The starting design is a nanobody modelled against the strands, loops and a helix of a PD(D/E)XK endonuclease domain-containing protein from Lactobacillales. Every structure and binding effect described here is predicted by computer, not measured.

Target sequence: MEKLNFTEMSPRFKEHRNFLKLSSVLVDYGYMCSWLPVDDQGADFIAVHCKTNHVLKIQLKGRVSVERKYFGKDIYMAFPINDRKPLENWMIVPHDKLVKIFISASSWEKLGGRSSGRVPLKILNDVKKISIIEPVNLR

Starting nanobody, numbered sequentially rather than by an antibody scheme: QLQLVESGGGLVQAGGSLRLSCTASGSGYDMGWFRQGPGKEREFVAYIFSDNGYTYYADSVKGRFTISRDNAKNTLYLQMNSLKSEDTAVYYCAARRGLSSRDDAVWGKGTRVTVSS

Co-folded model of the target and the binder:
């Protein structure tokens, strides 16, 4: 039985794989993950803590990004540091704190978002500091 | 094969109440309610997660609608209070395993709710 190469996966299959792999990381923090039924509120899935009932609303992304539609909604962004290494160094970062680091105030006002293939080196340490997990590989 | 059967729809005046039921042929599912109004896309209403009973509501129904579940009867409920004309829709029950594919939801046939002004 052969493993499927990540590059051969469809976008939908990649999304499902990344959800399952990230869910396996979060279970060790006590979180049970489930897909949200909504697609227009910014989060893809919910993680609920088995002891405290604390809730994380998580948007699953293939690269670092911020968008106006996620702002003010208590959403966490899950993404790899570098989209050319999509199985490595995933972080989970509060969206609204990421806005303050990843996009200038003027660009936020004018464009309402930014996306990049990698977290710029100049801000990488600042982004790691606001991540709720240490960077993790999803192999 | 999971089967979902909705009931409890009907005609009600604005400000009134209805309770919808959805009986499932199995257990252990995350379950919820969706609705489709005339000429509109299907939209989320309320959801309850199997493992912890956490509930989640669309902003448009918060404070007016309550989702609940009777695990012994495999029955999902939606208590709808303070109904408005914009709540007029066909209401669908849906169920899914929490770690299944995003597209693996099972849907009921729906129950019609009409709110007269």
């Amino acid at each position: 039985m052969e493993k499927l190469n990540f590059t051969e996966m469809s976008p939908r299959f990649k999304e499902h794989r990344n959800f399952l792999k990230l869910s396996s990381v979060l279970v060790d923090y006590g979180y049970m993950c489930s897909w949200l039924p909504v697609d227009d509120q910014g989060a893809d899935f919910i993680a609920v803590h088995c002891k405290t009932n604390h809730v994380l609303k998580i948007q699953l992304k293939g690269r670092v990004s911020v968008e106006r539609k996620y702002f003010g909604k208590d959403i966490y962004m899950a993404f790899p540091i570098n989209d050319r290494k999509p199985l490595e160094n995933w972080m989970i970062v509060p969206h609204d704190k990421l806005v303050k680091i990843f996009i200038s105030a003027s660009s936020w006002e004018k464009l309402g978002g930014r996306s990049s293939g990698r977290v710029p080196l100049k801000i990488l340490n600042d982004v790691k500091k606001i991540s709720i997990i240490e960077p993790v590989n999803l192999r | 094969q999971l089967q979902l059967v909705e009931s409890g729809g009907g005609l009600v005046q604005a400000g009134g109440s209805l309770r919808l039921s959805c009986t499932a042929s199995g257990s252990g599912y995350d379950m919820g309610w969706f609705r489709q109004g005339p000429g509109k896309e299907r939209e989320f209403v309320a959801y309850i997660f199997s493992d912890n009973g956490y509930t989640y509501y669309a902003d448009s129904v918060k404070g007016r609608f309550t989702i609940s579940r009777d695990n012994a009867k495999n029955t999902l409920y939606l208590q709808m209070n303070s109904l408005k004309s914009e709540d007029t829709a066909v209401y669908y029950c849906a169920a899914r395993r929490g770690l299944s594919s995003r597209d693996d939801a099972v849907w009921g046939k729906g129950t019609r709710v009409t709110v007269s002004s």

The binder's F34, Y47, F49, Y54 and Y56 cover a largely nonpolar surface that includes target L36, P37, I46, V48 and V55. Binder R102 forms salt bridges with target E15 and D44, and binder D103 with target R12. Below, residues belong to the binder unless marked as the target's.

## Positions 30, 47 and 102

What do D30→T, Y47→A and R102→L do? Predicted affinity falls, and the mutant has no reliable pose. Alanine lacks the ring that covered target P37, and leucine cannot keep arginine's salt bridges, so either loss could contribute.

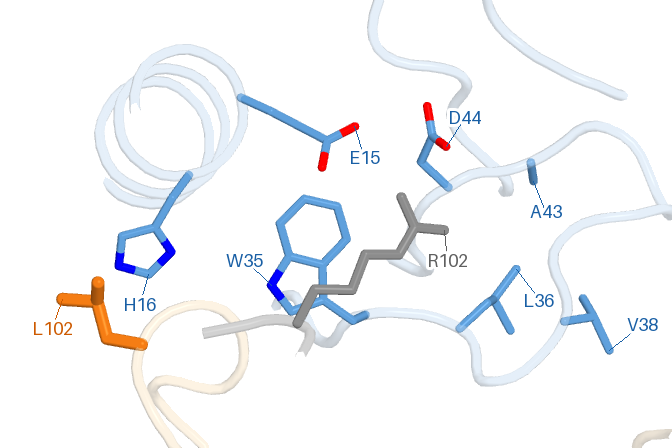
R102→L is overlaid on the earlier pose near target E15, W35 and D44, with the old side chain gray, the new orange and target residues blue. Only one of the repeated predictions is pictured each time, with dashes for its possible hydrogen bonds; the description keeps to bonds found in a majority of the models.

## Positions 49, 96 and 103

How do F49→R, R96→S and D103→H fare? The mutant underperforms in silico and cannot be placed with confidence. A charge beside nonpolar target I46 may be costly, as may losing R96's hydrogen bond to the backbone of target W35.

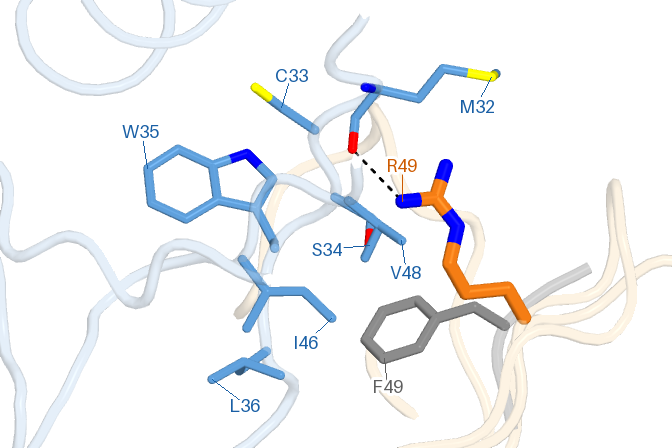
F49→R is shown with target S34, I46 and V48.

## Positions 49, 56 and 100

What follows from F49→Q, Y56→Q and S100→Q? Computed binding goes down, leaving the pose uncertain. The original rings rested on target S34, I46 and L36, and flexible, polar glutamine probably covers that surface less well.

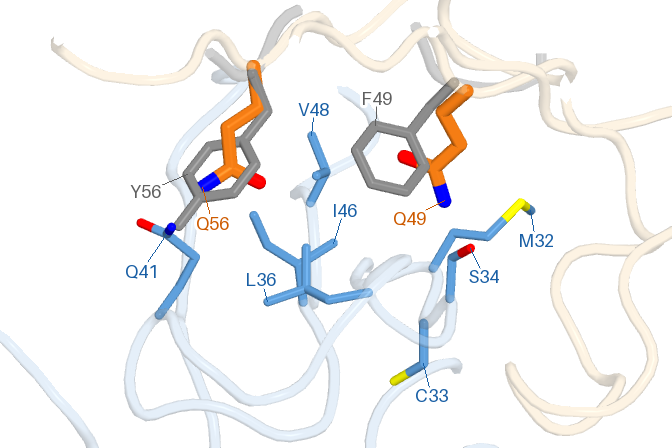
F49→Q and Y56→Q appear beside target S34, L36 and I46.

## Positions 52 and 54

What about N52→D with Y54→R? This pair scores below the start, with no dependable placement. Both original residues lay against target V48, and Y54 also against target I46 and V55. That hydrocarbon patch presumably offers charged groups little in return for shedding water.

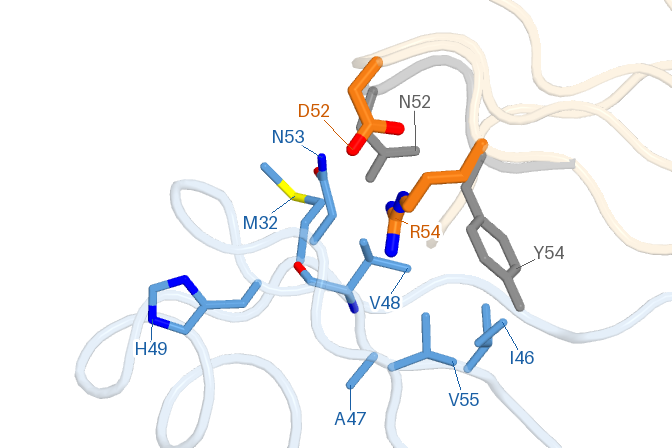
Y54→R and N52→D are overlaid on the earlier pose near target I46, V48 and V55.

## Positions 30, 100 and 101

How does the design respond to D30→Y, S100→L and S101→D? Predicted affinity drops. D30 was hydrogen-bonded to target S34, and S100 had a backbone hydrogen bond with target W35. Bulkier replacements might disturb these, but the pose is too uncertain to tell.

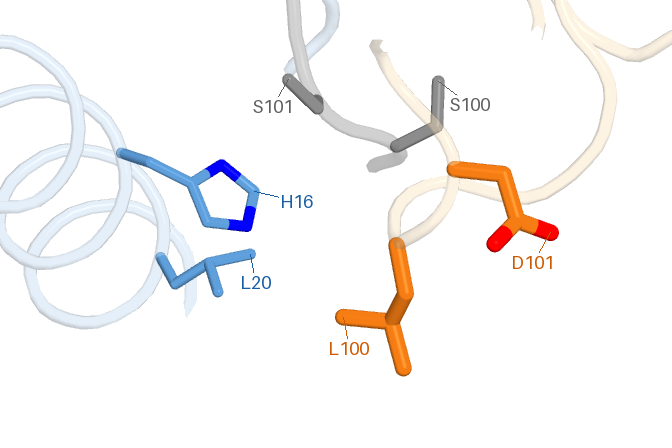
S100→L and S101→D are superimposed on the earlier pose beside target H16 and L20.

## Positions 97, 98 and 99

What happens with R97→N, G98→M and L99→F? The mutant scores below the start and finds no convincing pose. L99 leaned on target F19 and L20, while G98 grazed target C33 to W35, where a long methionine may not fit.

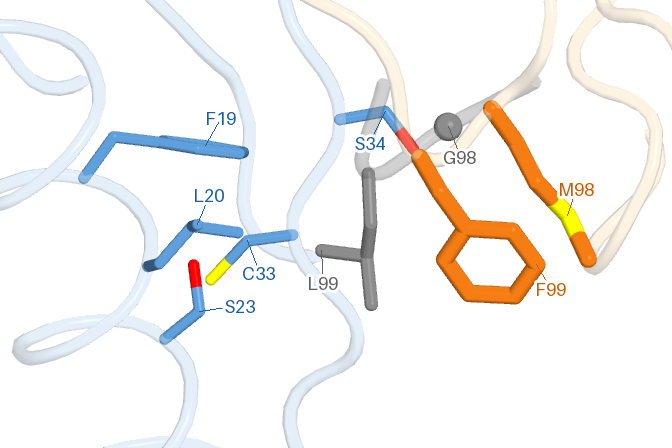
L99→F and G98→M are drawn with target F19, L20 and C33.

## Positions 53 and 103

Where do G53→D and D103→H lead? Computed binding goes up, and this mutant becomes the working design. Histidine stays against target R12 without the salt bridge, position 53 makes no lasting contact before or after, and D30 loses its hydrogen bond to target S34. These contacts do not explain the gain.

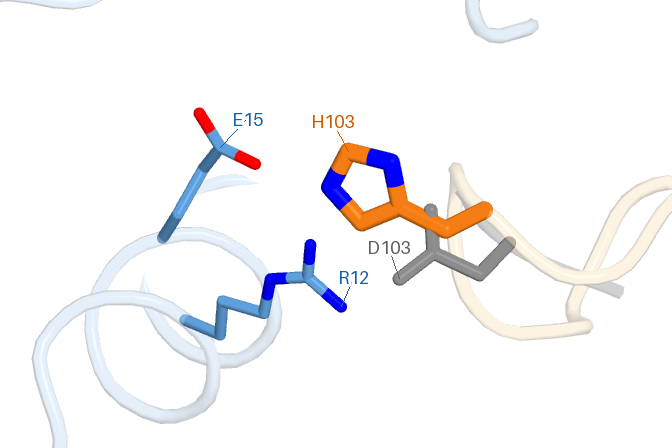
D103→H is shown with target R12 and E15.

## Positions 49, 54 and 96

What comes of adding F49→L, Y54→F and R96→T? Predicted affinity rises, and all three are carried forward. L49 only brushes the target, F54 covers target V48, N53 and V55, and position 96 moves from target W35 to P37.

Elsewhere, D30 regains its bond to target S34, F44 shifts from target P37 to D40, and Y47 replaces Y56 against target L36. Smaller side chains may let the interface resettle, though no single substitution can take the credit.

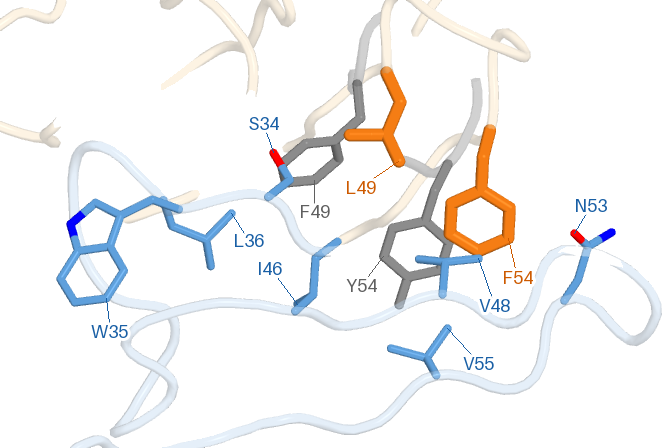
Y54→F and F49→L appear with target S34, V48, N53 and V55.

## Positions 30, 97 and 99

What is the effect of D30→N, R97→G and L99→F? Computed binding holds about level, so the working design stays. N30 loses the bond to target S34, and position 97 still has no stable contact. F99 keeps a backbone hydrogen bond with target H16 but loses leucine's packing. New hydrogen bonds, from Y47 to target W35 and H103 to target E15, may compensate.

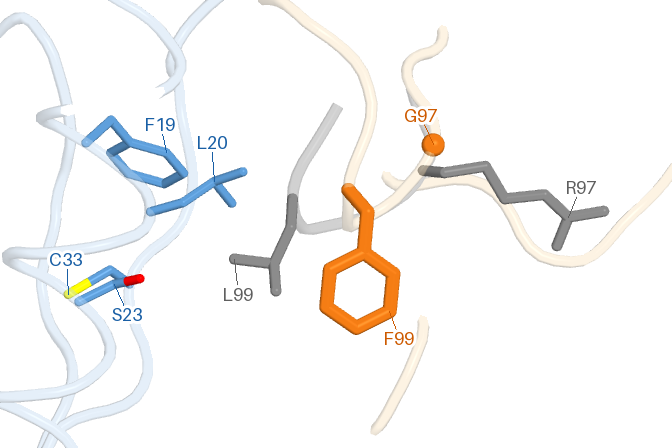
L99→F and R97→G are displayed with target F19 and L20.

## Positions 30, 51, 98 and 99

And if D30→N and L99→F come with D51→S and G98→A? The mutant far outperforms the working design in silico and replaces it. F99 keeps the backbone bond and rests on target L20, R102 settles against target D44, and H103 hydrogen-bonds to target E15. N30 again loses its bond.

The difference from the previous mutant lies in D51→S, G98→A or keeping R97. None of these residues holds a steady target contact, so the benefit may be indirect, perhaps through loop shape.

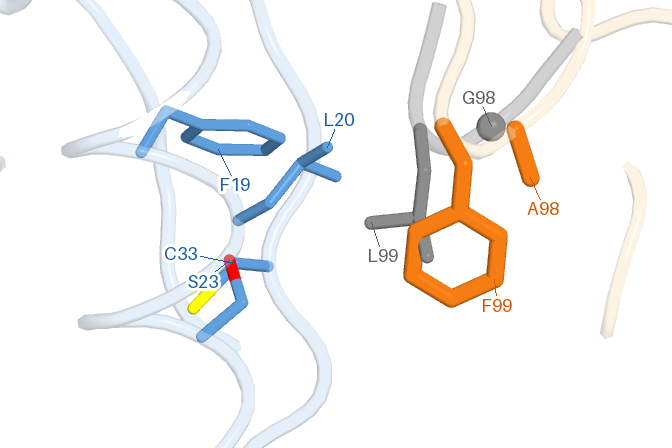
L99→F and G98→A are shown near target F19, L20 and C33.

## Positions 49, 100 and 103

How do L49→F, S100→T and H103→R compare? They score far below the working design. R103 loses the hydrogen bond to target E15 and brings a positive charge close to target R12, probably causing repulsion. T100 remains marginal. F49 adds packing, but Y47 comes off target P37, Y56 off target K57 and S101 off target H16.

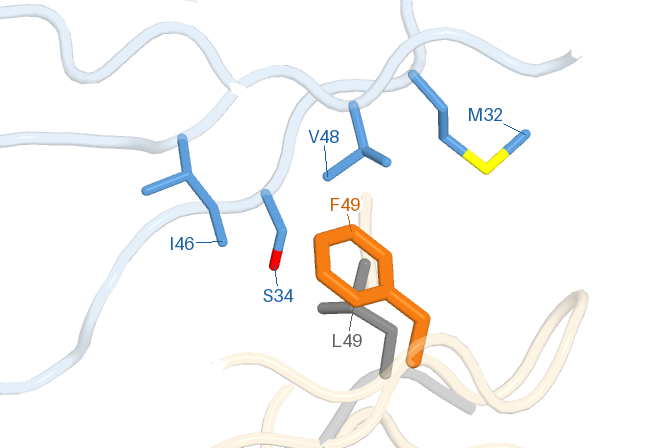
L49→F is drawn among target S34, I46 and V48.

## Positions 97, 99 and 103

What do R97→N, F99→G and H103→G bring? Predicted affinity falls steeply. Position 97 stays out of steady contact, while the glycines give up packing on target L20 and R12 and hydrogen bonds with target H16 and E15. They may also loosen the loop.

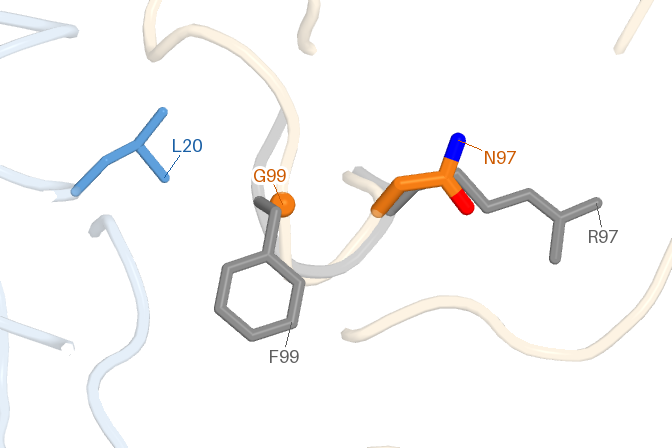
F99→G and R97→N appear with target L20.

## Positions 56, 101 and 102

How does a mutant with Y56→Q, S101→D and R102→K do? It underperforms heavily in silico, with no trustworthy pose. In the working design, Y56 hydrogen-bonds to target D40 and lies against target I46, V55 and K57. S101 meets target H16, and R102 engages target W35, L36 and D44. Disturbing these together probably removes much of the interface's support.

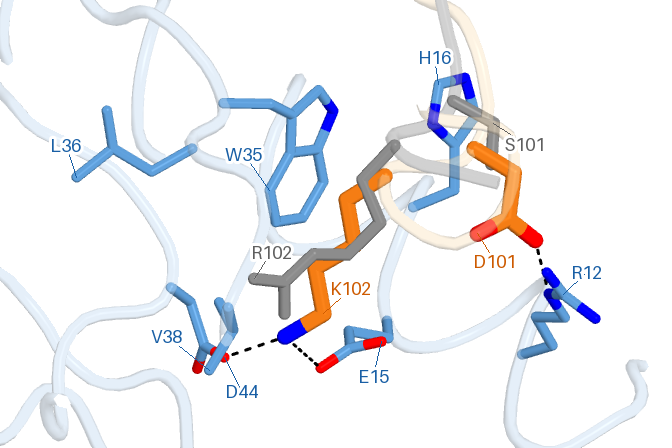
R102→K and S101→D are shown near target H16, W35 and D44.

## Positions 99, 102 and 103

What if R102→K accompanies F99→S and H103→E? Computed binding goes down sharply. Lysine forms salt bridges with target E15 and D44 but lacks arginine's hydrogen bonds to the target backbone, suggesting that charge alone is insufficient. The blame may be shared, since S99 only skims target H16 and L20, and E103 puts a negative charge beside target E15.

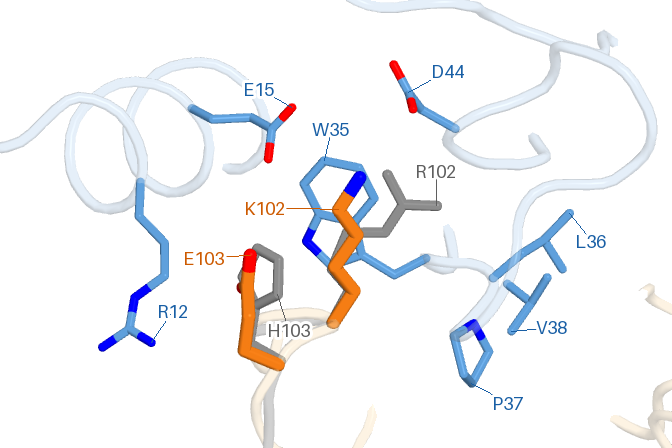
R102→K and H103→E are drawn with target R12, E15, W35 and D44.

## Positions 56 and 101

What results from Y56→R and S101→T? The mutant scores far below the working design, and its placement is unresolved. Arginine might pair with target D40, but it likely suits target I46, V55 and positively charged K57 poorly. Threonine's extra methyl could also crowd target H16.

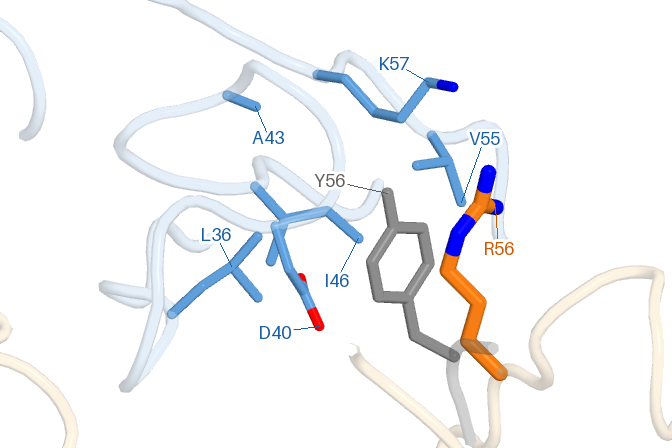
Y56→R appears among target D40, I46, V55 and K57.

## Positions 49 and 103

What happens when L49→F and H103→D restore two starting residues? Predicted affinity falls a long way, even though F49 packs more extensively and D103 recovers the salt bridge with target R12. Hydrogen bonds disappear between position 103 and target E15, F99 and target H16, and R102 and target L36. The local gains seem to cost the wider fit.

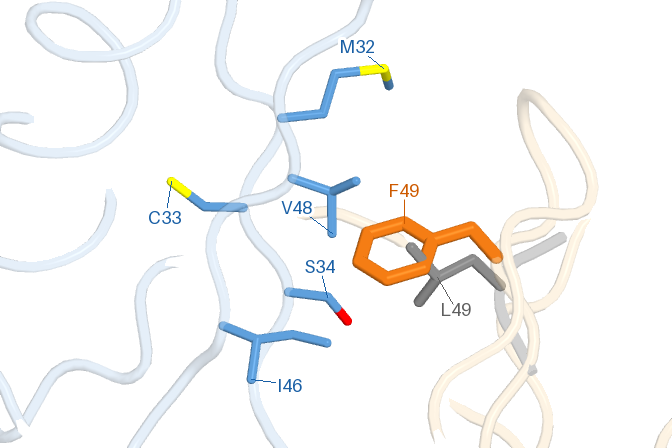
L49→F is shown beside target M32, S34, I46 and V48.

## What this target wants

The best design combines D30→N, F49→L, D51→S, G53→D, Y54→F, R96→T, G98→A, L99→F and D103→H. It far outperforms the start in silico, and its interface is predicted with moderate confidence.

Final sequence: QLQLVESGGGLVQAGGSLRLSCTASGSGYNMGWFRQGPGKEREFVAYILSSNDFTYYADSVKGRFTISRDNAKNTLYLQMNSLKSEDTAVYYCAATRAFSSRHDAVWGKGTRVTVSS

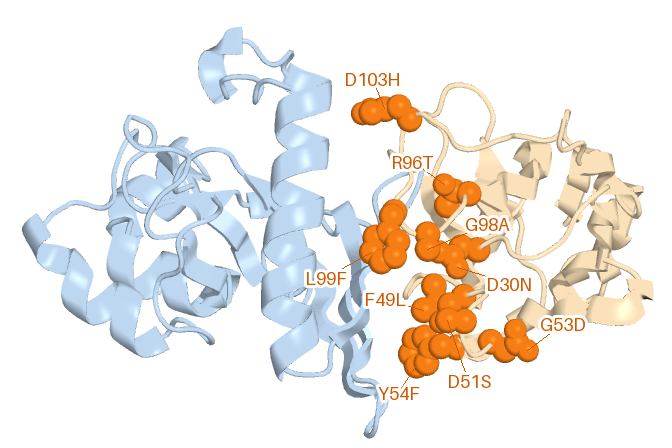
The whole final complex shows the target in pale blue and the binder in pale orange, with side chains changed from the start as orange spheres.

The predictions favor aromatic cover for the target's nonpolar surface: F34, Y47 and W107 around target P37, F54 on target V48 and V55, and Y56 on target I46 with a hydrogen bond to target D40. In the binder's long loop, they favor a large hydrophobic residue at 99 against target L20, a small serine at 101, and arginine at 102, which combines a salt bridge with bonds to the target backbone. Histidine at 103 appears to suit the oppositely charged target R12 and E15, packing against one and hydrogen-bonding to the other.

The predictions disfavor charges at 54 or 56, very small residues at 99, and arginine or an acid at 103. They also lean toward leucine over phenylalanine at 49, despite its lighter contact. Because the substitutions come in groups, each preference is an inference, and a new contact is best judged alongside what it displaces elsewhere.